# Nanobody Substitutions at the Interface with a 4'-Phosphopantetheinyl Transferase Domain

Target, a 4'-phosphopantetheinyl transferase domain-containing protein from the Patescibacteria group: MLGIDLVYLPEFEKKLKTFSLERIFLPHELSQNKSKESLVGIFAAKEAFFKAIGKKEDWLSVWIEKNKYGKPEIKTLLFDNKKIEVSISHAGEYVIAIVMIND

Starting nanobody, numbered sequentially along the chain: QVQLVESGGGLVQAGGSLRLSCAASGISLSPNPAAWYRQDPGKQRALVARISTGGTIAYDDSVKGRFTISRDNAKNTVHLQMNSLKPEDTAVYYCNALDQWTAKLYWGQGTQVTVSS

In silico complex, binder last:
């Protein structure tokens, strides 16, 4: 399963005015990620994950951790036995995330 | 220390009912997400029912209309009411809870449910 999401940072910032960060991000994610650039990366990764599974779920059922090398990893309540790979890239005011889910 | 303790499993005849309970200590189940999973021998654990942070409930399609997840915030427990049980519902059932502030996921040790025909 594969999902991709492209996010324009100013558009993400507009969305933040209409809802609180706690609707999208776990308190843990907010504590570990203080910049708008980091948060938009997490947002894009969650959107790519939902596209990969083919349905929208609760934002808080999915979260991003960093491993010991600083590489992002997706965790989820939706299943516990699939390999999930994520990559996030930033360029200018754009963020792209790719998620691949394998058995 | 965080502990989740399942109870209420056992042997029941097809068509019967069981109520599973998961008692939490060291973590508040509200507003943290919690869920019930099942594991069949030689298979991967599968989601049965969940309650999210916002109180949204979701069920696996195979249990909709038969199972009900609920949370008792005063007792710090989450429950799974299992009605109209079928032999294919036989599995070990686990509860879990996510500490949303540490992003740590905690599991109980499981409770066996056996449905005889």
């Amino acid at each position: 399963m594969l999902g991709i999401d492209l996010v324009y940072l100013p558009e993400f910032e507009k969305k933040l005015k209409t809802f609180s960060l706690e609707r999208i991000f776990l308190p843990h994610e907010l504590s570990q990620n203080k910049s708008k650039e980091s948060l938009v990366g997490i947002f894009a990764a969650k959107e790519a994950f939902f596209k990969a599974i083919g349905k929208k779920e609760d934002w808080l059922s999915v979260w991003i951790e960093k491993n010991k090398y600083g590489k992002p990893e997706i965790k989820t309540l939706l299943f516990d036995n699939k390999k999930i790979e994520v990559s996030i890239s930033h360029a200018g005011e754009y963020v792209i995330a790719i998620v691949m889910i394998n058995d | 220390q965080v502990q989740l303790v399942e109870s209420g499993g056992g042997l029941v005849q097809a068509g019967g009912s069981l109520r599973l309970s998961c008692a939490a200590s060291g973590i508040s189940l509200s507003p943290n997400p919690a869920a019930w999973y099942r594991q069949d021998p030689g298979k991967q654990r599968a989601l049965v029912a969940r309650i999210s942070t916002g109180g949204t409930i979701a069920y696996d399609d195979s249990v909709k209309g038969r199972f009900t997840i609920s949370r008792d915030n005063a007792k710090n427990t989450v429950h799974l009411q299992m009605n109209s049980l079928k032999p294919e519902d036989t599995a070990v059932y686990y509860c879990n809870a996510l500490d949303q502030w540490t992003a740590k996921l905690y599991w109980g040790q499981g409770t066996q449910v056996t449905v005889s025909s």

The structures here, and the direction of every binding change, are computed predictions that no measurement has confirmed.

## CDR3 Leu98 and CDR1 Pro33

What happens when Leu98 of the binder's CDR3, which packs against the target's Leu26 and Trp63, is shortened by L98V? The baseline is the starting design.

Result: L98V is predicted to be strongly deleterious, so the baseline stands. The model finds no trustworthy placement for the variant, leaving its contacts unknown. Val is smaller than Leu and probably fills less of the apolar space beside Leu26 and Trp63.

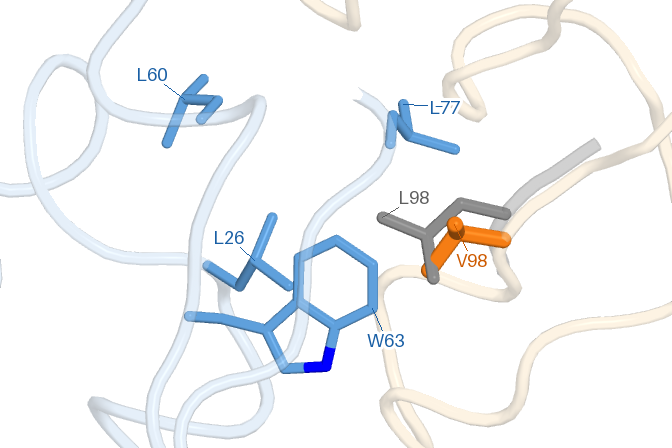
L98V in close-up, with the old side chain in gray, the new one in orange and the target's Leu26, Leu60, Trp63 and Leu77 in blue. Throughout, dashed lines are the polar contacts of just the one model drawn; the text follows the consensus of the predictions, so the two can differ.

What if the same position grows instead, with L98W joined by P33A and R50H? In the baseline, Pro33 (CDR1) packs on the target's Leu77, while Arg50 (CDR2) forms a salt bridge with Glu57 and packs on Leu78.

Result: The trio scores far below the baseline, which is kept. Again no reliable pose emerges. Trp is much bulkier than Leu and may not fit at position 98, but the three substitutions arrive together, so none can be blamed alone.

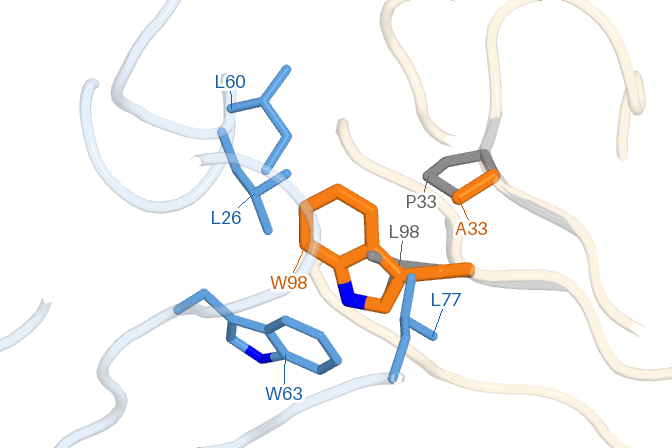
L98W and P33A in close-up, the variant laid onto the earlier design's pose, with the target's Leu26, Leu60, Trp63 and Leu77.

Does Pro33, resting on the target's Leu77, gain from becoming a large aromatic residue through P33W?

Result: The step is predicted to be neutral, and the baseline does not change. Trp33 still packs on Leu77 and adds Ser61. The extra aromatic surface presumably brings little net gain, perhaps because much of it meets a small polar residue.

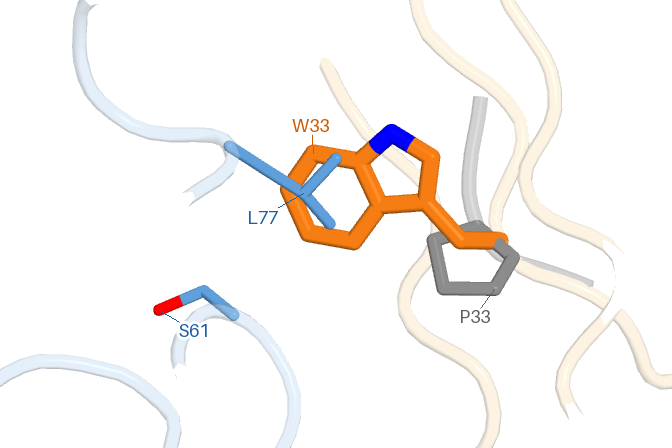
P33W in close-up, with the target's Ser61 and Leu77.

## CDR2 Position 50 and the CDR3 Tip

How does the interface respond to R50L, T53V and A103G made together? Arg50 holds its salt bridge with the target's Glu57 and packs on Leu78, Thr53 (CDR2) packs on Leu60, and Ala103 (CDR3) packs on His28 and Trp63.

Result: This design is predicted to bind better and becomes the baseline. Leu50 now packs on Leu77, Val53 stays on Leu60, and Gly103 makes only light contact with His28, Trp63 and Glu65. Elsewhere, the side chain of Tyr37 hydrogen-bonds to the backbone of Phe79 and packs on that residue, and the backbone of Thr102 hydrogen-bonds to His28. An apolar Leu50 plausibly suits Leu77 despite the lost salt bridge, though the credit belongs to the trio.

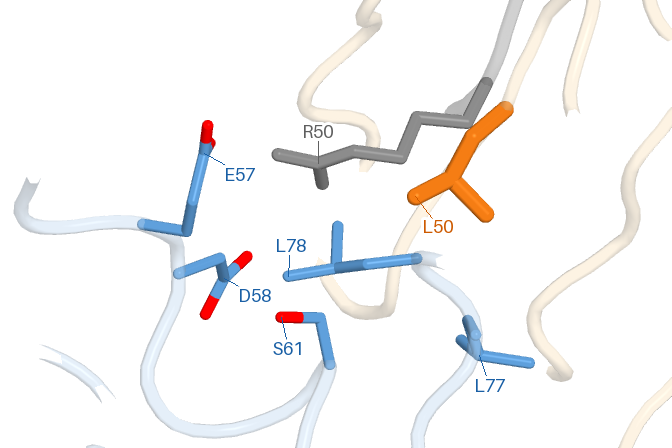
R50L in close-up, with the target's Glu57, Asp58, Ser61, Leu77 and Leu78.

Thr102 in CDR3 reaches the target's His28 through a backbone hydrogen bond. What does a long, positively charged side chain do there, as in T102K?

Result: Little changes; the step is predicted to be neutral and is not carried forward. Lys102 loses the hydrogen bond and only grazes His28. The contacts do not show what makes up for that loss.

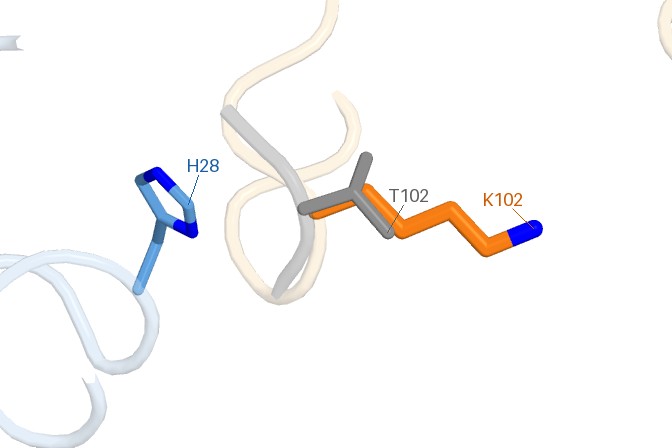
T102K in close-up, with the target's His28.

What follows from L50G, V53I and G103L in one step? Leu50 packs on the target's Leu77, Val53 packs on Leu60, and Gly103 lightly meets His28, Trp63 and Glu65.

Result: The modelled interaction gets much weaker, and the baseline holds its place. No dependable pose is available. Gly50 has no side chain to cover Leu77, and Leu103 may be too large for its site, but the step cannot separate these effects.

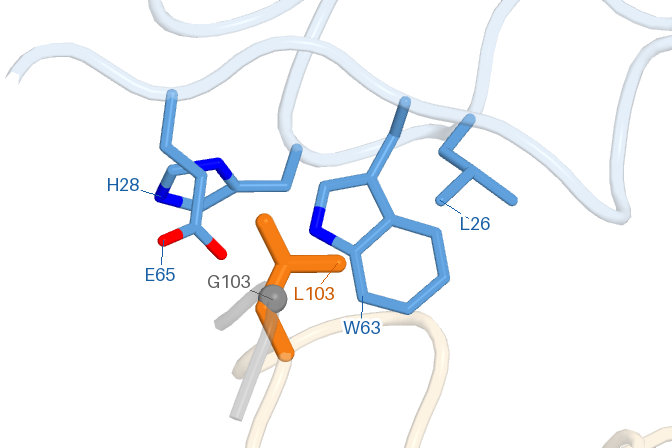
G103L in close-up, with the target's Leu26, His28, Trp63 and Glu65.

Can position 50 carry a negative charge? L50E replaces the Leu that packs on the target's Leu77.

Result: L50E is predicted to impair binding severely, so Leu50 remains. The variant has no settled pose. The likely problem is charge: Glu is a poor partner for apolar Leu77, and the target's acidic Glu57 and Asp58 lie in the same region.

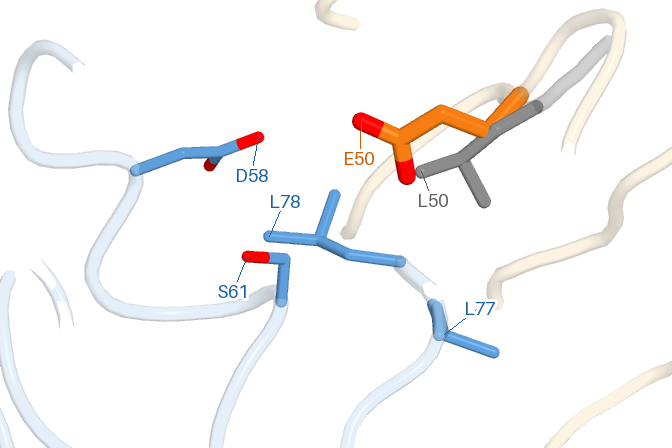
L50E in close-up, with the target's Asp58, Ser61, Leu77 and Leu78.

And if position 50 stays apolar but becomes larger and aromatic, with L50F in place of the Leu on Leu77?

Result: L50F also scores far below the baseline and is dropped. Its placement cannot be trusted either. Since Phe is apolar too, its greater size is the likelier obstacle.

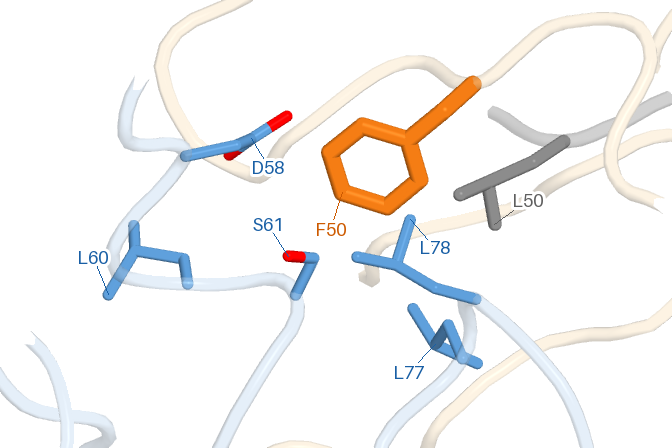
L50F in close-up, with the target's Asp58, Leu60, Ser61, Leu77 and Leu78.

## CDR2 Beside Asp58, and Its Neighbors

Ser52 in CDR2 hydrogen-bonds to the target's Asp58. What is the effect of S52V, which removes that hydroxyl?

Result: S52V is predicted to be beneficial and becomes the baseline. Val52 packs on Asp58, Leu60 and Ser61, while the binder's Thr56 gains a hydrogen bond to Asp58. The apolar side chain probably pays off through wider packing, with Asp58 still having a polar partner.

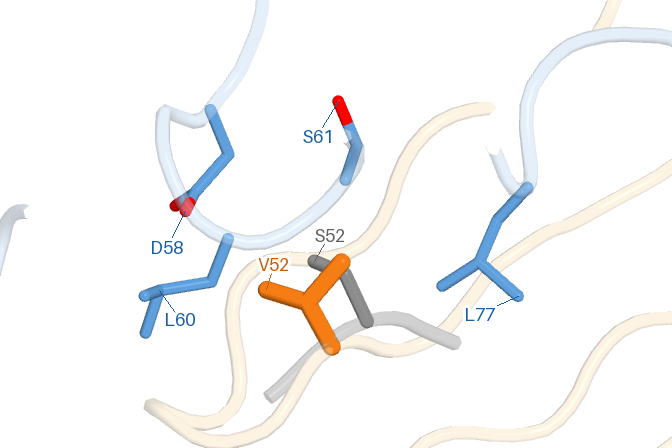
S52V in close-up, with the target's Asp58, Leu60, Ser61 and Leu77.

What do G54R, L98V and G103S do as a set? Gly54 (CDR2) lightly touches the target's Leu60, Leu98 packs on Trp63, and Gly103 has faint contact with His28, Trp63 and Glu65.

Result: The set is predicted to bind worse, and the baseline stays. Arg54 packs on the target's Arg23, Val98 remains on Trp63, and Ser103 packs on His28 and Glu65 with a backbone hydrogen bond to Trp63. Tyr37 also packs on Leu77. Like charges at Arg54 and Arg23 may outweigh these gains, although the three effects are not isolated.

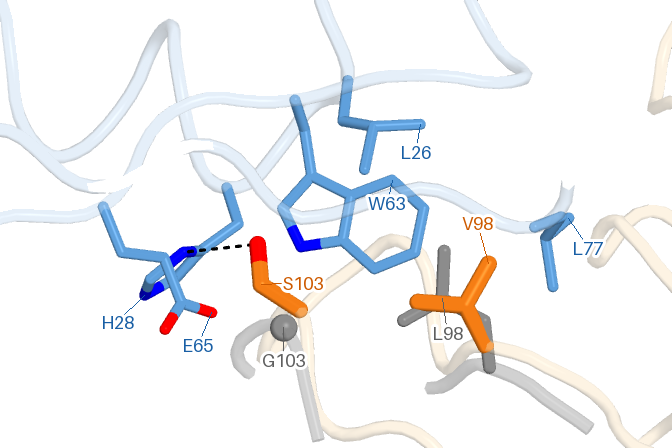
G103S and L98V in close-up, with the target's Leu26, His28, Trp63, Glu65 and Leu77.

## The CDR3 Loop

How much depends on the middle of CDR3? Q100V, W101L and T102Y change three neighbors at once. Gln100 and Trp101 both pack on the target's Pro27 and hydrogen-bond to His28, Gln100 backbone to backbone and Trp101 through its own backbone; Thr102 lightly touches His28 and Glu65.

Result: Predicted binding drops sharply, and the substitutions are discarded. No pose is secure enough to read. Losing the broad aromatic surface of Trp101 against Pro27 may contribute, but the trio hides each residue's share.

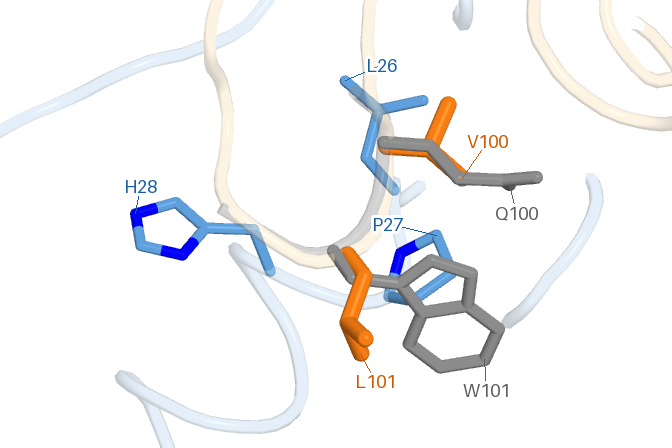
Q100V and W101L in close-up, with the target's Leu26, Pro27 and His28.

Gly103 sits lightly against the target's His28, Trp63 and Glu65. Does G103R, with its long charged side chain, find a use for that space?

Result: G103R scores below the baseline and is not kept. The binder adopts a different pose, in which Arg103 has only slight contact with Asp80. The bulk of Arg is probably hard to fit where Gly sat.

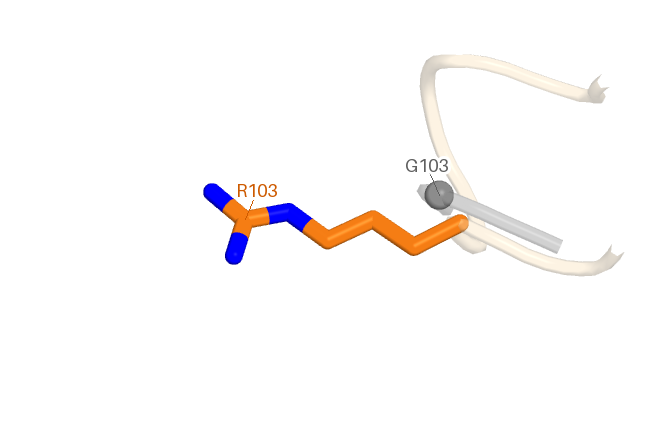
G103R in close-up, the old binder laid onto the new pose, with no target residue close enough to be drawn.

What about L50F, A58L and L98V together? Leu50 packs on the target's Leu77, Ala58 (CDR2) brushes Glu57, and Leu98 packs on Trp63.

Result: The combination is predicted to be highly deleterious, leaving the baseline as it was. Its pose is too uncertain to interpret. Phe50 is probably too large here as well, since L50F fared just as poorly alone, but the other two substitutions may add to the harm.

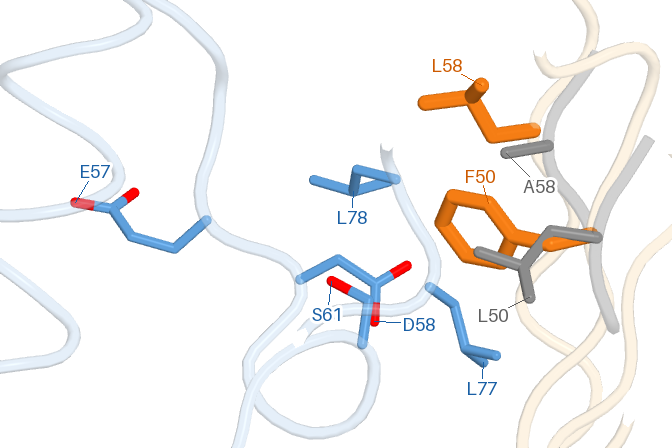
L50F and A58L in close-up, with the target's Glu57, Asp58, Ser61, Leu77 and Leu78.

Leu105, near the end of CDR3, makes slight contact with the target's Leu77. Can L105D put an acid there?

Result: L105D is predicted to impair binding by a large margin, and Leu105 stays. The model offers no firm pose. A negative charge is likely unwelcome near apolar Leu77.

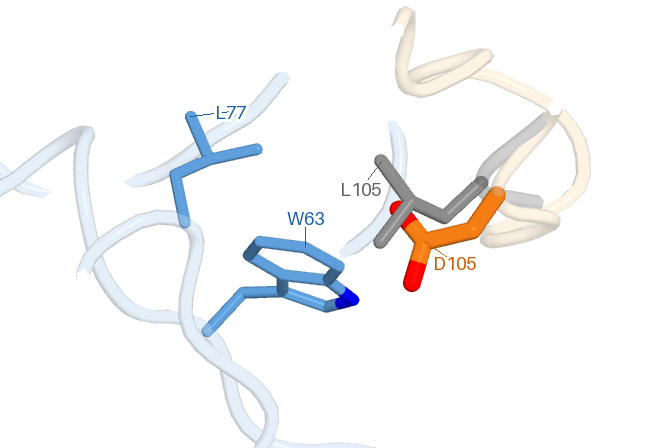
L105D in close-up, the variant laid onto the earlier design's pose, with the target's Trp63 and Leu77.

## CDR2 Position 53 and CDR1 Position 33

What is the joint effect of V53I, A58S and T102K? Val53 packs on the target's Leu60, Ala58 brushes Glu57, and Thr102 lightly meets His28 and Glu65.

Result: The trio is predicted to be neutral, so the baseline carries on. Ile53 keeps the packing on Leu60, Ser58 has no steady target contact, and the backbone of Lys102 hydrogen-bonds to His28. Leu98 gains packing on Leu26, while Thr56 loses its hydrogen bond to Asp58. These gains and losses may cancel.

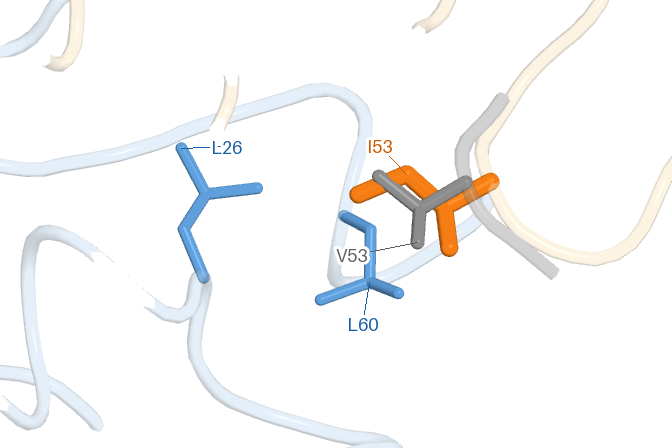
V53I in close-up, with the target's Leu26 and Leu60.

Pro33 still packs on the target's Leu77. What does the small, polar side chain of P33S do?

Result: P33S is predicted to improve binding, and it joins the baseline. Ser33 only skims Leu77, while Leu98 now packs on Leu26 as well as Trp63. That added apolar packing may help, but the contacts explain the gain only in part.

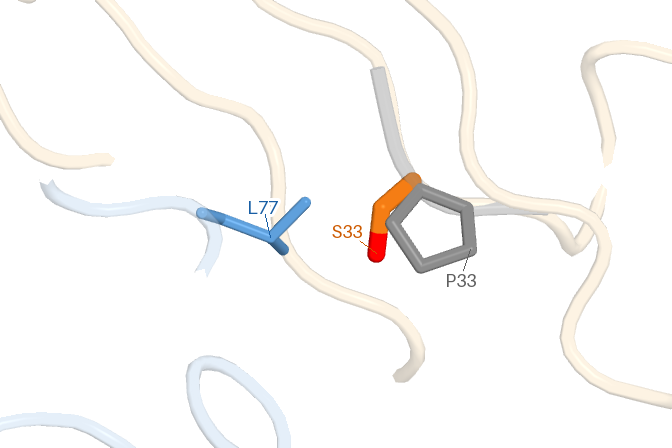
P33S in close-up, with the target's Leu77.

Ser33 now has slight contact with the target's Leu77. Does S33D, similar in size but negatively charged, behave alike?

Result: S33D is predicted to bind worse, and Ser33 is retained. In a changed pose, Asp33 packs on Trp63 and Leu77. More contact does not help here, probably because a charged group suits these apolar surfaces poorly.

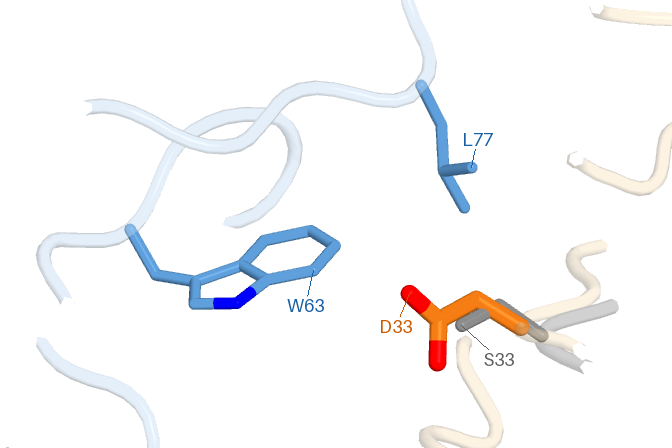
S33D in close-up, the old binder laid onto the new pose, with the target's Trp63 and Leu77.

## The Whole Interface

The best design overall carries P33S, R50L, S52V, T53V and A103G, and is predicted to bind far better than the starting nanobody: QVQLVESGGGLVQAGGSLRLSCAASGISLSPNSAAWYRQDPGKQRALVALIVVGGTIAYDDSVKGRFTISRDNAKNTVHLQMNSLKPEDTAVYYCNALDQWTGKLYWGQGTQVTVSS

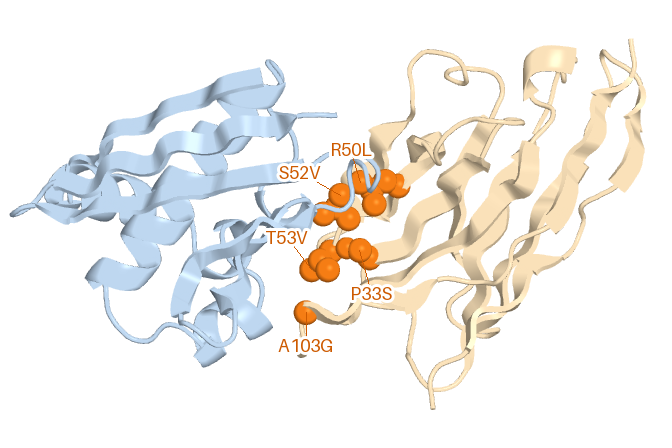
The whole final complex, with the target in pale blue, the binder in pale orange and the side chains that differ from the start as orange spheres.

What does this target want from a binder? The predictions favor a medium-sized apolar residue at position 50, facing the target's Leu77. Leu serves, whereas Phe and Glu each fail alone, and His and Gly appear only in failed combinations. Leu also looks best at position 98, against Leu26, Trp63 and Leu77: Val does badly alone, and Trp fails in company.

Around Asp58 and Leu60, the predictions favor Val52 for packing, with Thr56 as a polar partner for Asp58. Val53 can probably become Ile, though that swap was never tested alone. Position 33 favors small, uncharged Ser; Trp matched the original Pro, and Asp did worse.

In CDR3, Gln100 and Trp101 cover Pro27 and hold His28 through backbone hydrogen bonds, so keeping both is sensible, if unproven residue by residue. Position 102 tolerates Thr or Lys. Position 103 seems to prefer Gly, with Arg clearly poorer and larger side chains faring badly in combinations.

In the framework, Arg45 forms a salt bridge with the target's Asp80, and the side chain of Tyr37 hydrogen-bonds to the backbone of Leu77 and Phe79. Neither was varied, so their importance is inferred from contacts alone. The clearest thing to avoid is a new acid near Leu77: Glu50, Asp105 and Asp33 are each predicted to weaken binding when introduced alone.